# Substitutions in a minibinder against a Bacteroidota toxin

The target is a toxin from Bacteroidota, or possibly one domain of it.

Target sequence: MAKIRLSRKAIADLDGIWDYTVETWSEDQAVVYYRQIHTSILGLNRLPAFLEKKYEIIKPGLMGHKVGHHIIFYRKHRDGSIWVVRILHERMDYQRHLKATYGP

Starting binder: ESEADRELRAIVKQMMSLLKAYLASEEEEEDDEEAAGGEEAELYSQVALSPLAVMSELATGKVSPKTRAWALRQYRRARKLQKKKMAAR

All structures and binding effects described here were predicted by computation, not measured.

## D31N+Y44F+A53S

With D31N+Y44F+A53S, predicted affinity was far lower than for the starting design. The binder's loop residue Asp31 had formed a salt bridge and a backbone hydrogen bond with target Arg8. In helix 2, Tyr44 had rested against target Ile11, while Ala53 grazed target His38. The variant could not be placed reliably on the target. Losing the aspartate's charge may have mattered, but the three effects could not be separated.

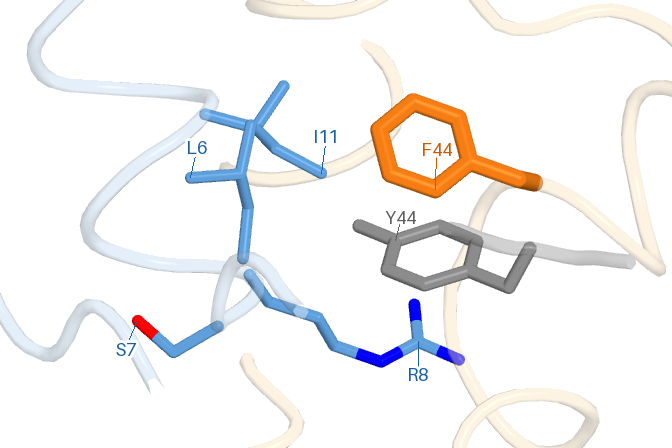
Y44F is shown near target Leu6, Ser7, Arg8 and Ile11, with the old side chain gray, the new one orange and target residues blue. Only one of the repeated predictions is pictured each time, with dashes for its possible hydrogen bonds; the description keeps to bonds found in a majority of the models.

## Q74E+Y75F

Q74E+Y75F, both in helix 3, was predicted to bind far better and became the running best. Position 74 made no lasting target contact before or after. Phe75 lay against target Trp18 and Tyr34, as the tyrosine had, and removing the hydroxyl may have suited this aromatic patch. Elsewhere, binder Glu30 and Ser45 gained hydrogen bonds to the target backbone, although two helix 2 packing contacts disappeared. Neither substitution was tested alone.

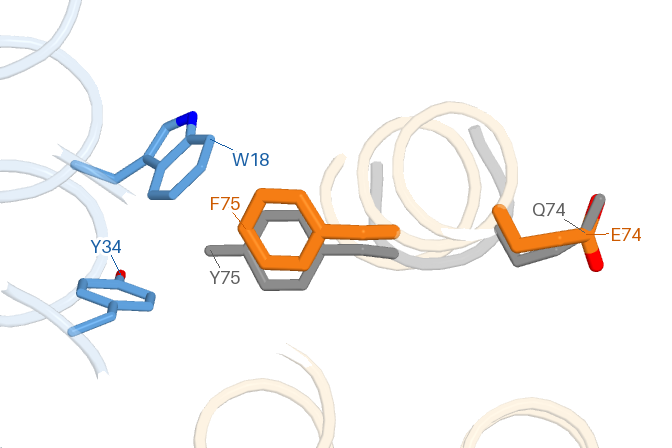
Y75F and Q74E are shown with target Trp18 and Tyr34.

## A53W+S56R

The predicted effect of A53W+S56R was strongly negative, and no dependable complex emerged. In helix 2, Ala53 had sat at the edge of target His38, while Ser56 hydrogen-bonded to that histidine and touched target Arg35. Two bulky replacements probably crowded the site, and the new arginine may have been repelled by the target's.

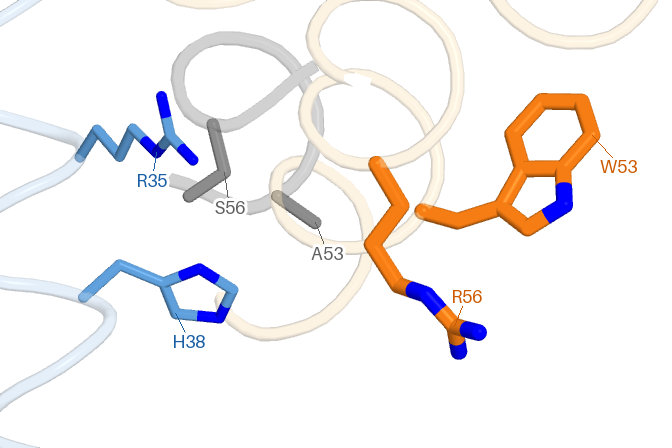
S56R and A53W are shown near target Arg35 and His38, with the variant laid onto the earlier design's pose.

## L52W+L58W

L52W+L58W, also in helix 2, scored far below the running best in predicted binding. Trp52 kept the leucine's contacts with target Leu14, Tyr34 and His38 and added a hydrogen bond to Tyr34. Trp58 pressed on target Val31, previously only grazed. However, the binder's loop lost hydrogen bonds to target Arg5, Arg8 and Lys9. Accommodating the large rings may have disturbed the fit farther away.

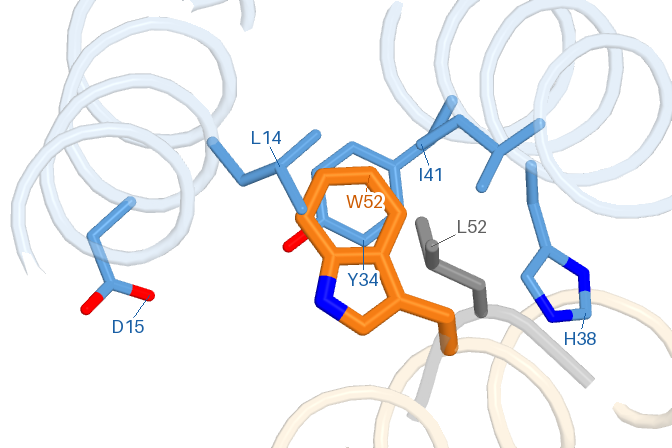
L52W is shown among target Leu14, Asp15, Tyr34, His38 and Ile41.

## E33I+R79Y+K83H

E33I+R79Y+K83H was predicted to bind much worse, with no trustworthy placement on the target. The binder's loop residue Glu33 had paired with target Arg75 and hydrogen-bonded to His77. In helix 3, Arg79 had formed salt bridges with target Asp15 and Asp19, and Lys83 with Asp15. Removing three complementary charges at once was a plausible cause.

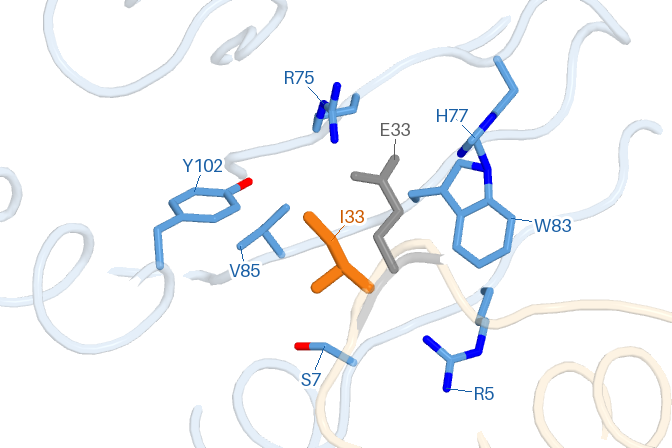
E33I is shown with nearby target residues, including Arg75, His77 and Trp83.

## A53S+M55A+Q82M

For A53S+M55A+Q82M, predicted affinity was much lower, and the binding arrangement was uncertain. Binder Ala53 and helix 3 residue Gln82 had only brushed target His38 and Ile11, respectively. Met55, in helix 2, had nestled against target Trp18, Val31 and Tyr34. Alanine would leave much of that hydrophobic surface uncovered, making M55A the likeliest contributor.

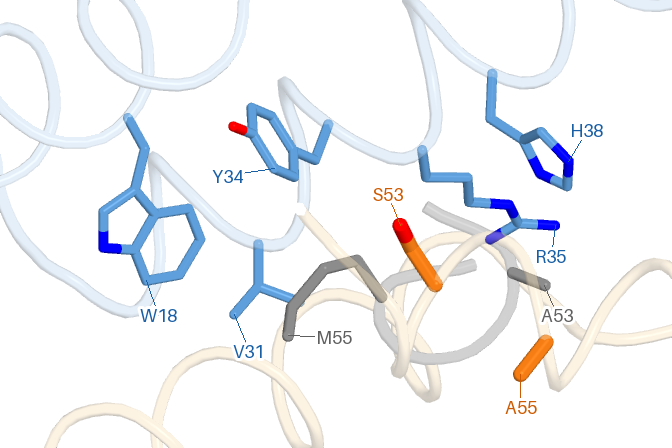
M55A and A53S are shown near target Trp18, Val31, Tyr34 and His38, with the variant laid onto the earlier design's pose.

## A53L+K83M

A53L+K83M had a large negative effect on predicted binding. Binder Leu53 made fuller contact with target His38 than alanine had, but Met83 lost the lysine's salt bridge to target Asp15. The binder shifted, bringing its Met16 and Lys20 against target Trp18 and Asp15 while its Met55 left target Tyr34. Either the added bulk or the missing charge could have prompted the move.

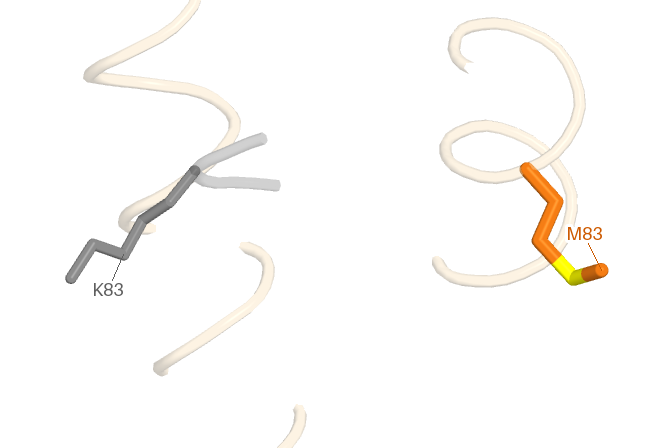
K83M is shown with the old binder laid onto the new pose and no target residue close enough to draw.

## L52H+F75L

Predicted affinity for L52H+F75L was far lower, and the model found no convincing complex. Binder Leu52 and Phe75 had both touched target Tyr34, with the former also meeting Leu14 and His38 and the latter Trp18. A polar histidine and a smaller, nonaromatic leucine probably covered this largely hydrophobic surface less well.

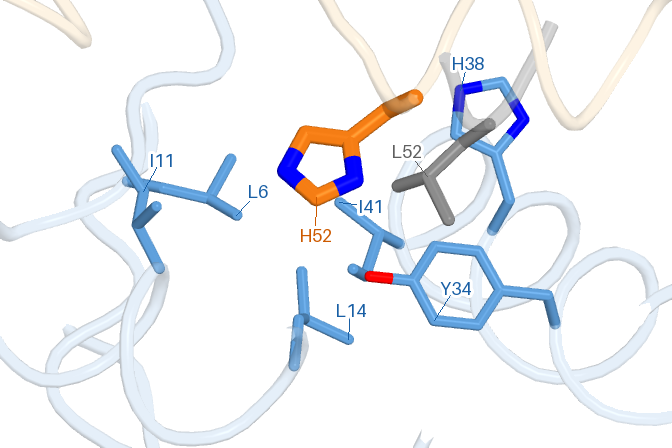
L52H is shown among target Leu6, Ile11, Leu14, Tyr34, His38 and Ile41.

## E30D+D31S

The loop substitutions E30D+D31S scored well below the running best, a large predicted loss. Binder Glu30 had made a backbone hydrogen bond with target Arg8, whereas Asp30 scarcely reached it. Ser31 kept neither the aspartate's hydrogen bonds to the backbone of target Arg8 and Lys9 nor its salt bridge to Lys9. The binder again shifted, suggesting that the acidic loop had helped anchor it.

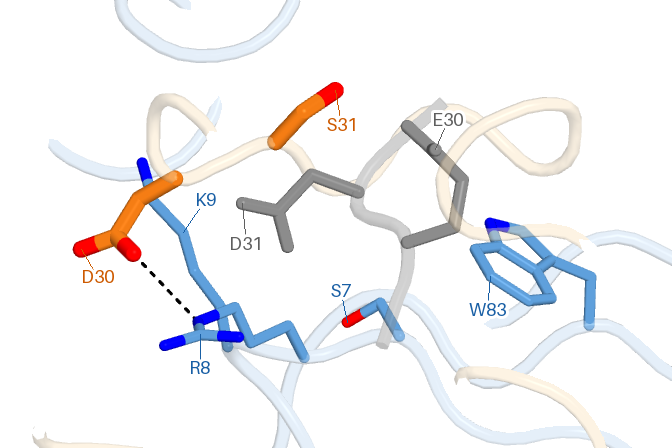
D31S and E30D are shown near target Ser7, Arg8, Lys9 and Trp83.

## E40S+Y44R+P51K

E40S+Y44R+P51K, all in helix 2, gave higher predicted affinity and became the running best. Position 40 stayed off the target. Arg44 kept the tyrosine's contact with target Ile11 and also touched target Arg8, despite their like charges. Lys51 formed a salt bridge with target Asp15, where proline had made no steady contact, and replacing proline may also have stabilized the helix.

The binder's loop rearranged as well. Its Glu27 paired with target Arg8 and its Glu34 engaged target Arg5 and Arg75, while Glu30 and Asp31 gave up their hydrogen bonds to the target backbone. The gain could not be assigned to one substitution.

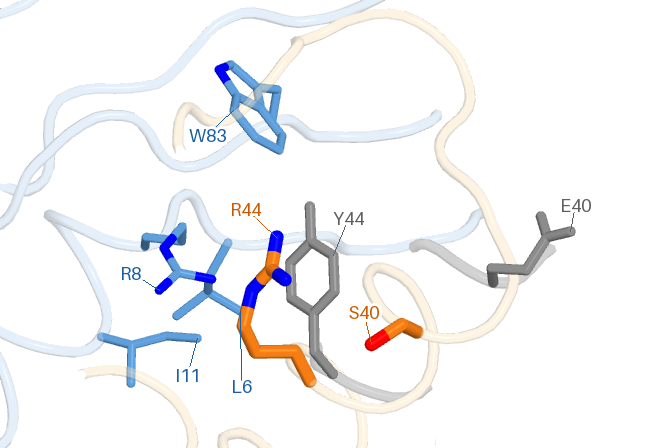
Y44R and E40S are shown with target Leu6, Arg8, Ile11 and Trp83.

## R44K+L49Q+R79H

R44K+L49Q+R79H left predicted affinity about the same and was not kept. In helix 2, Lys44 still touched target Ile11 but no longer packed against Arg8. Gln49 retained the leucine's contacts with target Ile4 and Leu6, adding a hydrogen bond to the Ile4 backbone. In helix 3, His79 stayed against target Trp18 and exchanged the arginine's salt bridges for contact with Asp15 and a hydrogen bond to Asp19. The new polar contacts may have offset those lost.

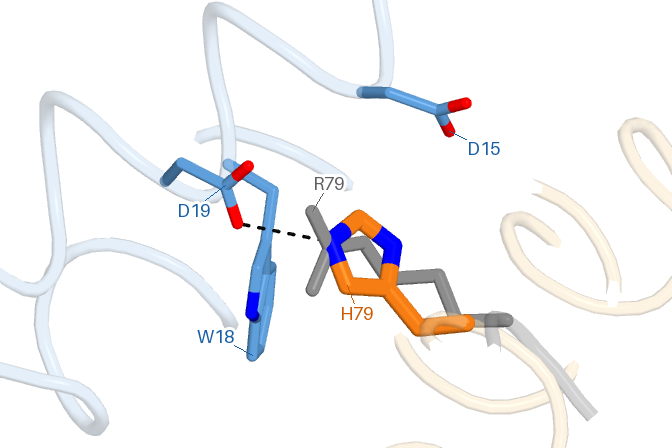
R79H is shown with target Asp15, Trp18 and Asp19.

## A53N+L72F+R79H

The predicted effect of A53N+L72F+R79H was roughly neutral, so the running best stood. Binder Asn53 made fuller contact with target His38, showing that this position could accept some growth. In helix 3, Phe72 reached target Trp18 and Val31 in addition to the leucine's partner, Glu27. Binder His79 again traded salt bridges for a hydrogen bond to target Asp19, which also paired with binder Lys83, perhaps compensating.

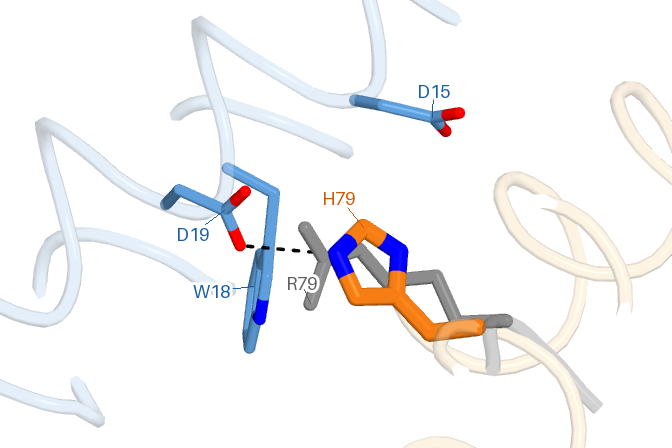
R79H is shown beside target Asp15, Trp18 and Asp19.

## E42Q+A59I

E42Q+A59I, at opposite ends of helix 2, scored level with the running best in predicted binding and was set aside. Gln42 lost the glutamate's salt bridge to target Lys3. Ile59 extended the alanine's contact with target Arg35 to Val31 and Val32. The two effects may have cancelled, or both may have been small.

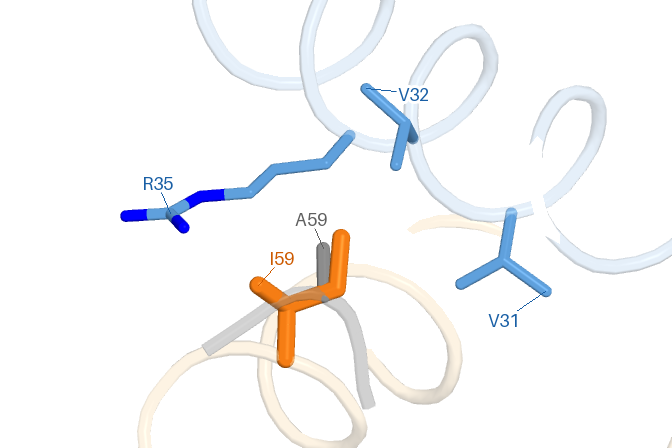
A59I is shown with target Val31, Val32 and Arg35.

## R44Y+A53S+M55K

R44Y+A53S+M55K was predicted to bind far worse. In helix 2, the restored Tyr44 only skimmed target Ile11, and Ser53 hydrogen-bonded to target His38. Lys55 kept the methionine's contact with target Trp18 but lost Val31 and Tyr34. The binder shifted and several loop contacts broke. Together with the design containing M55A, this suggested that position 55 needed a sizeable nonpolar side chain, although both designs also carried A53S.

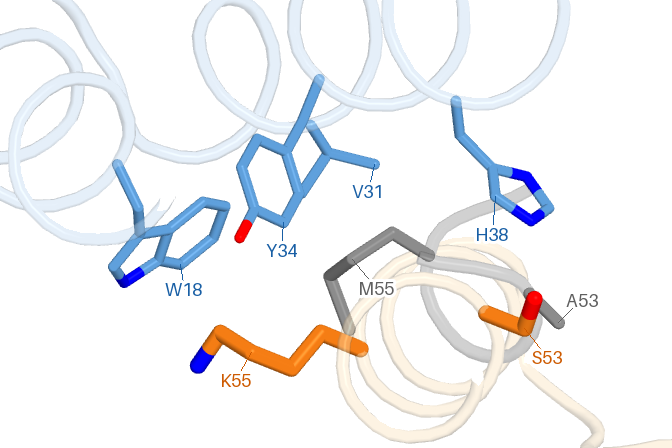
M55K and A53S are shown near target Trp18, Val31, Tyr34 and His38.

## E33A+R76H

With E33A+R76H, predicted affinity was essentially unchanged, and neither substitution was retained. Since the loop's rearrangement, binder Glu33 had only brushed target Arg5 and Trp83, so alanine probably gave up little. In helix 3, His76 replaced the arginine's salt bridge to target Glu27 with a hydrogen bond and added contact with target Trp18.

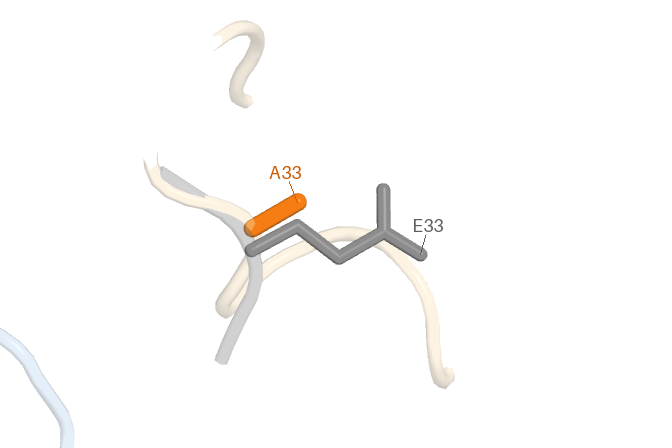
E33A is shown with no target residue close enough to draw.

## A35M+A36F

A35M+A36F had no clear effect on predicted binding and was not carried forward. The two loop alanines had made little target contact. Met35 reached target Ser7, while Phe36 spread across target Arg5, Leu6, Ser7, Trp83, Val84 and Val85 and made a backbone hydrogen bond to Arg5. Binder Glu34 lost its hold on target Arg5 and Arg75, so one loop anchor apparently replaced another.

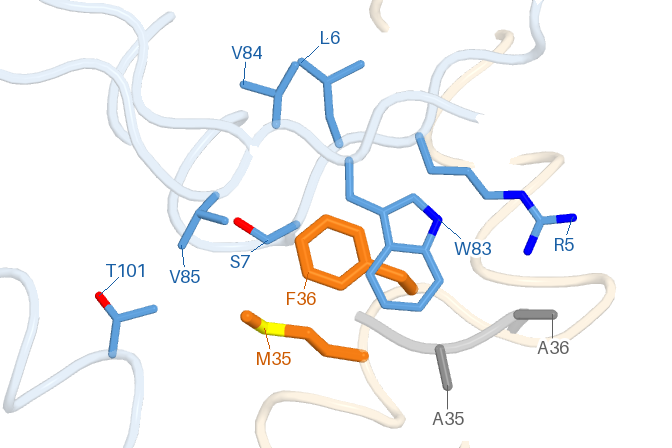
A36F and A35M are shown near target Arg5, Leu6, Ser7, Trp83 and Val85, with the old binder laid onto the new pose.

## S56N+L58K

For S56N+L58K, the predicted effect was large and negative. In helix 2, Asn56 preserved the serine's contact with target Arg35 and hydrogen bond to His38, while Lys58 lost only a glancing contact with target Val31. The loop also traded some contacts for others. The local changes did not explain so large a loss.

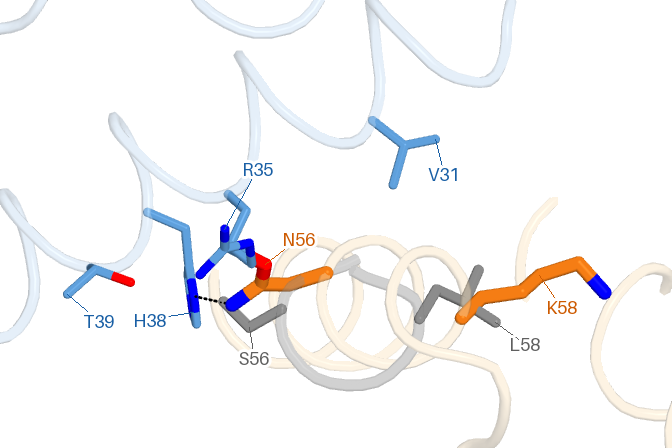
S56N and L58K are shown with target Val31, Arg35, His38 and Thr39.

## E42S+A59M+R68K

E42S+A59M+R68K was predicted to bind worse and was dropped. In helix 2, Ser42 lost the salt bridge to target Lys3, and Met59 added contacts with target Val31 and Val32. In helix 3, Lys68 kept the arginine's salt bridge to target Asp28. Because E42Q+A59I had made similar trades without penalty, the loss may instead have reflected broken contacts elsewhere, between binder Glu27, Glu34 and Ser56 and target Arg8, Arg5 and Arg35, respectively.

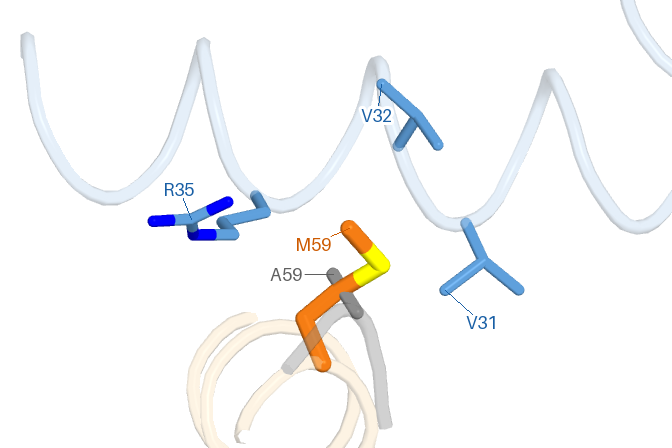
A59M is shown with target Val31, Val32 and Arg35.

## What the predictions favor against this toxin

The best design overall carried E40S+Y44R+P51K+Q74E+Y75F. It had a confidently modelled interface and was predicted to bind far better than the starting design.

Final binder: ESEADRELRAIVKQMMSLLKAYLASEEEEEDDEEAAGGESAELRSQVALSKLAVMSELATGKVSPKTRAWALREFRRARKLQKKKMAAR

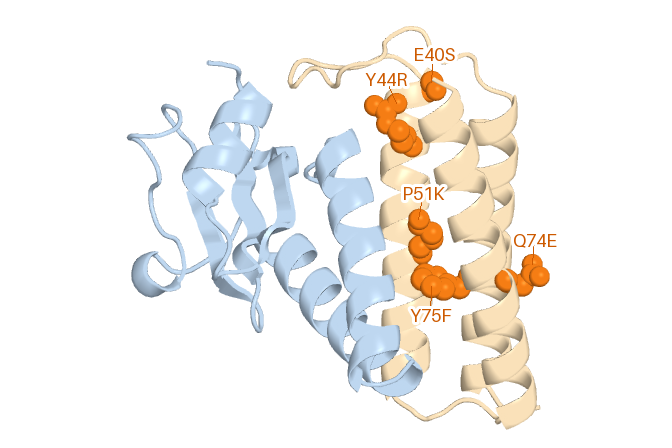
The whole final complex is shown with the target pale blue, the binder pale orange and side chains that differ from the start as orange spheres.

The predictions favored a hydrophobic center, with binder Leu52, Met55 and Phe75 covering target Leu14, Trp18, Val31 and Tyr34. Beside it, binder Ala48 and Met86 lay against target Ile11, and the small, polar Ser45 and Ser56 hydrogen-bonded to the target's Leu6 backbone and His38.

Complementary charges surrounded this center. Binder Lys51 and Arg79 faced target Asp15, with Arg79 also reaching Asp19, while binder Arg68 and Arg76 met target Asp28 and Glu27. Histidine was tolerated at 76 or 79, where it retained a hydrogen bond. The binder's acidic loop engaged target Arg5, Arg8 and Arg75, though the residues responsible varied between designs.

Since substitutions were always tested in groups, the cautions remain inferences. The predictions argued against tryptophan or histidine at binder position 52, alanine or lysine at 55, leucine at 75, bulky residues at 53 and 56, and replacing Leu58. They also disfavored removing charges that were anchoring the loop or helix 3. Extra contacts alone did not raise predicted affinity, so the favored approach was to preserve the hydrophobic fit and match the charges around it.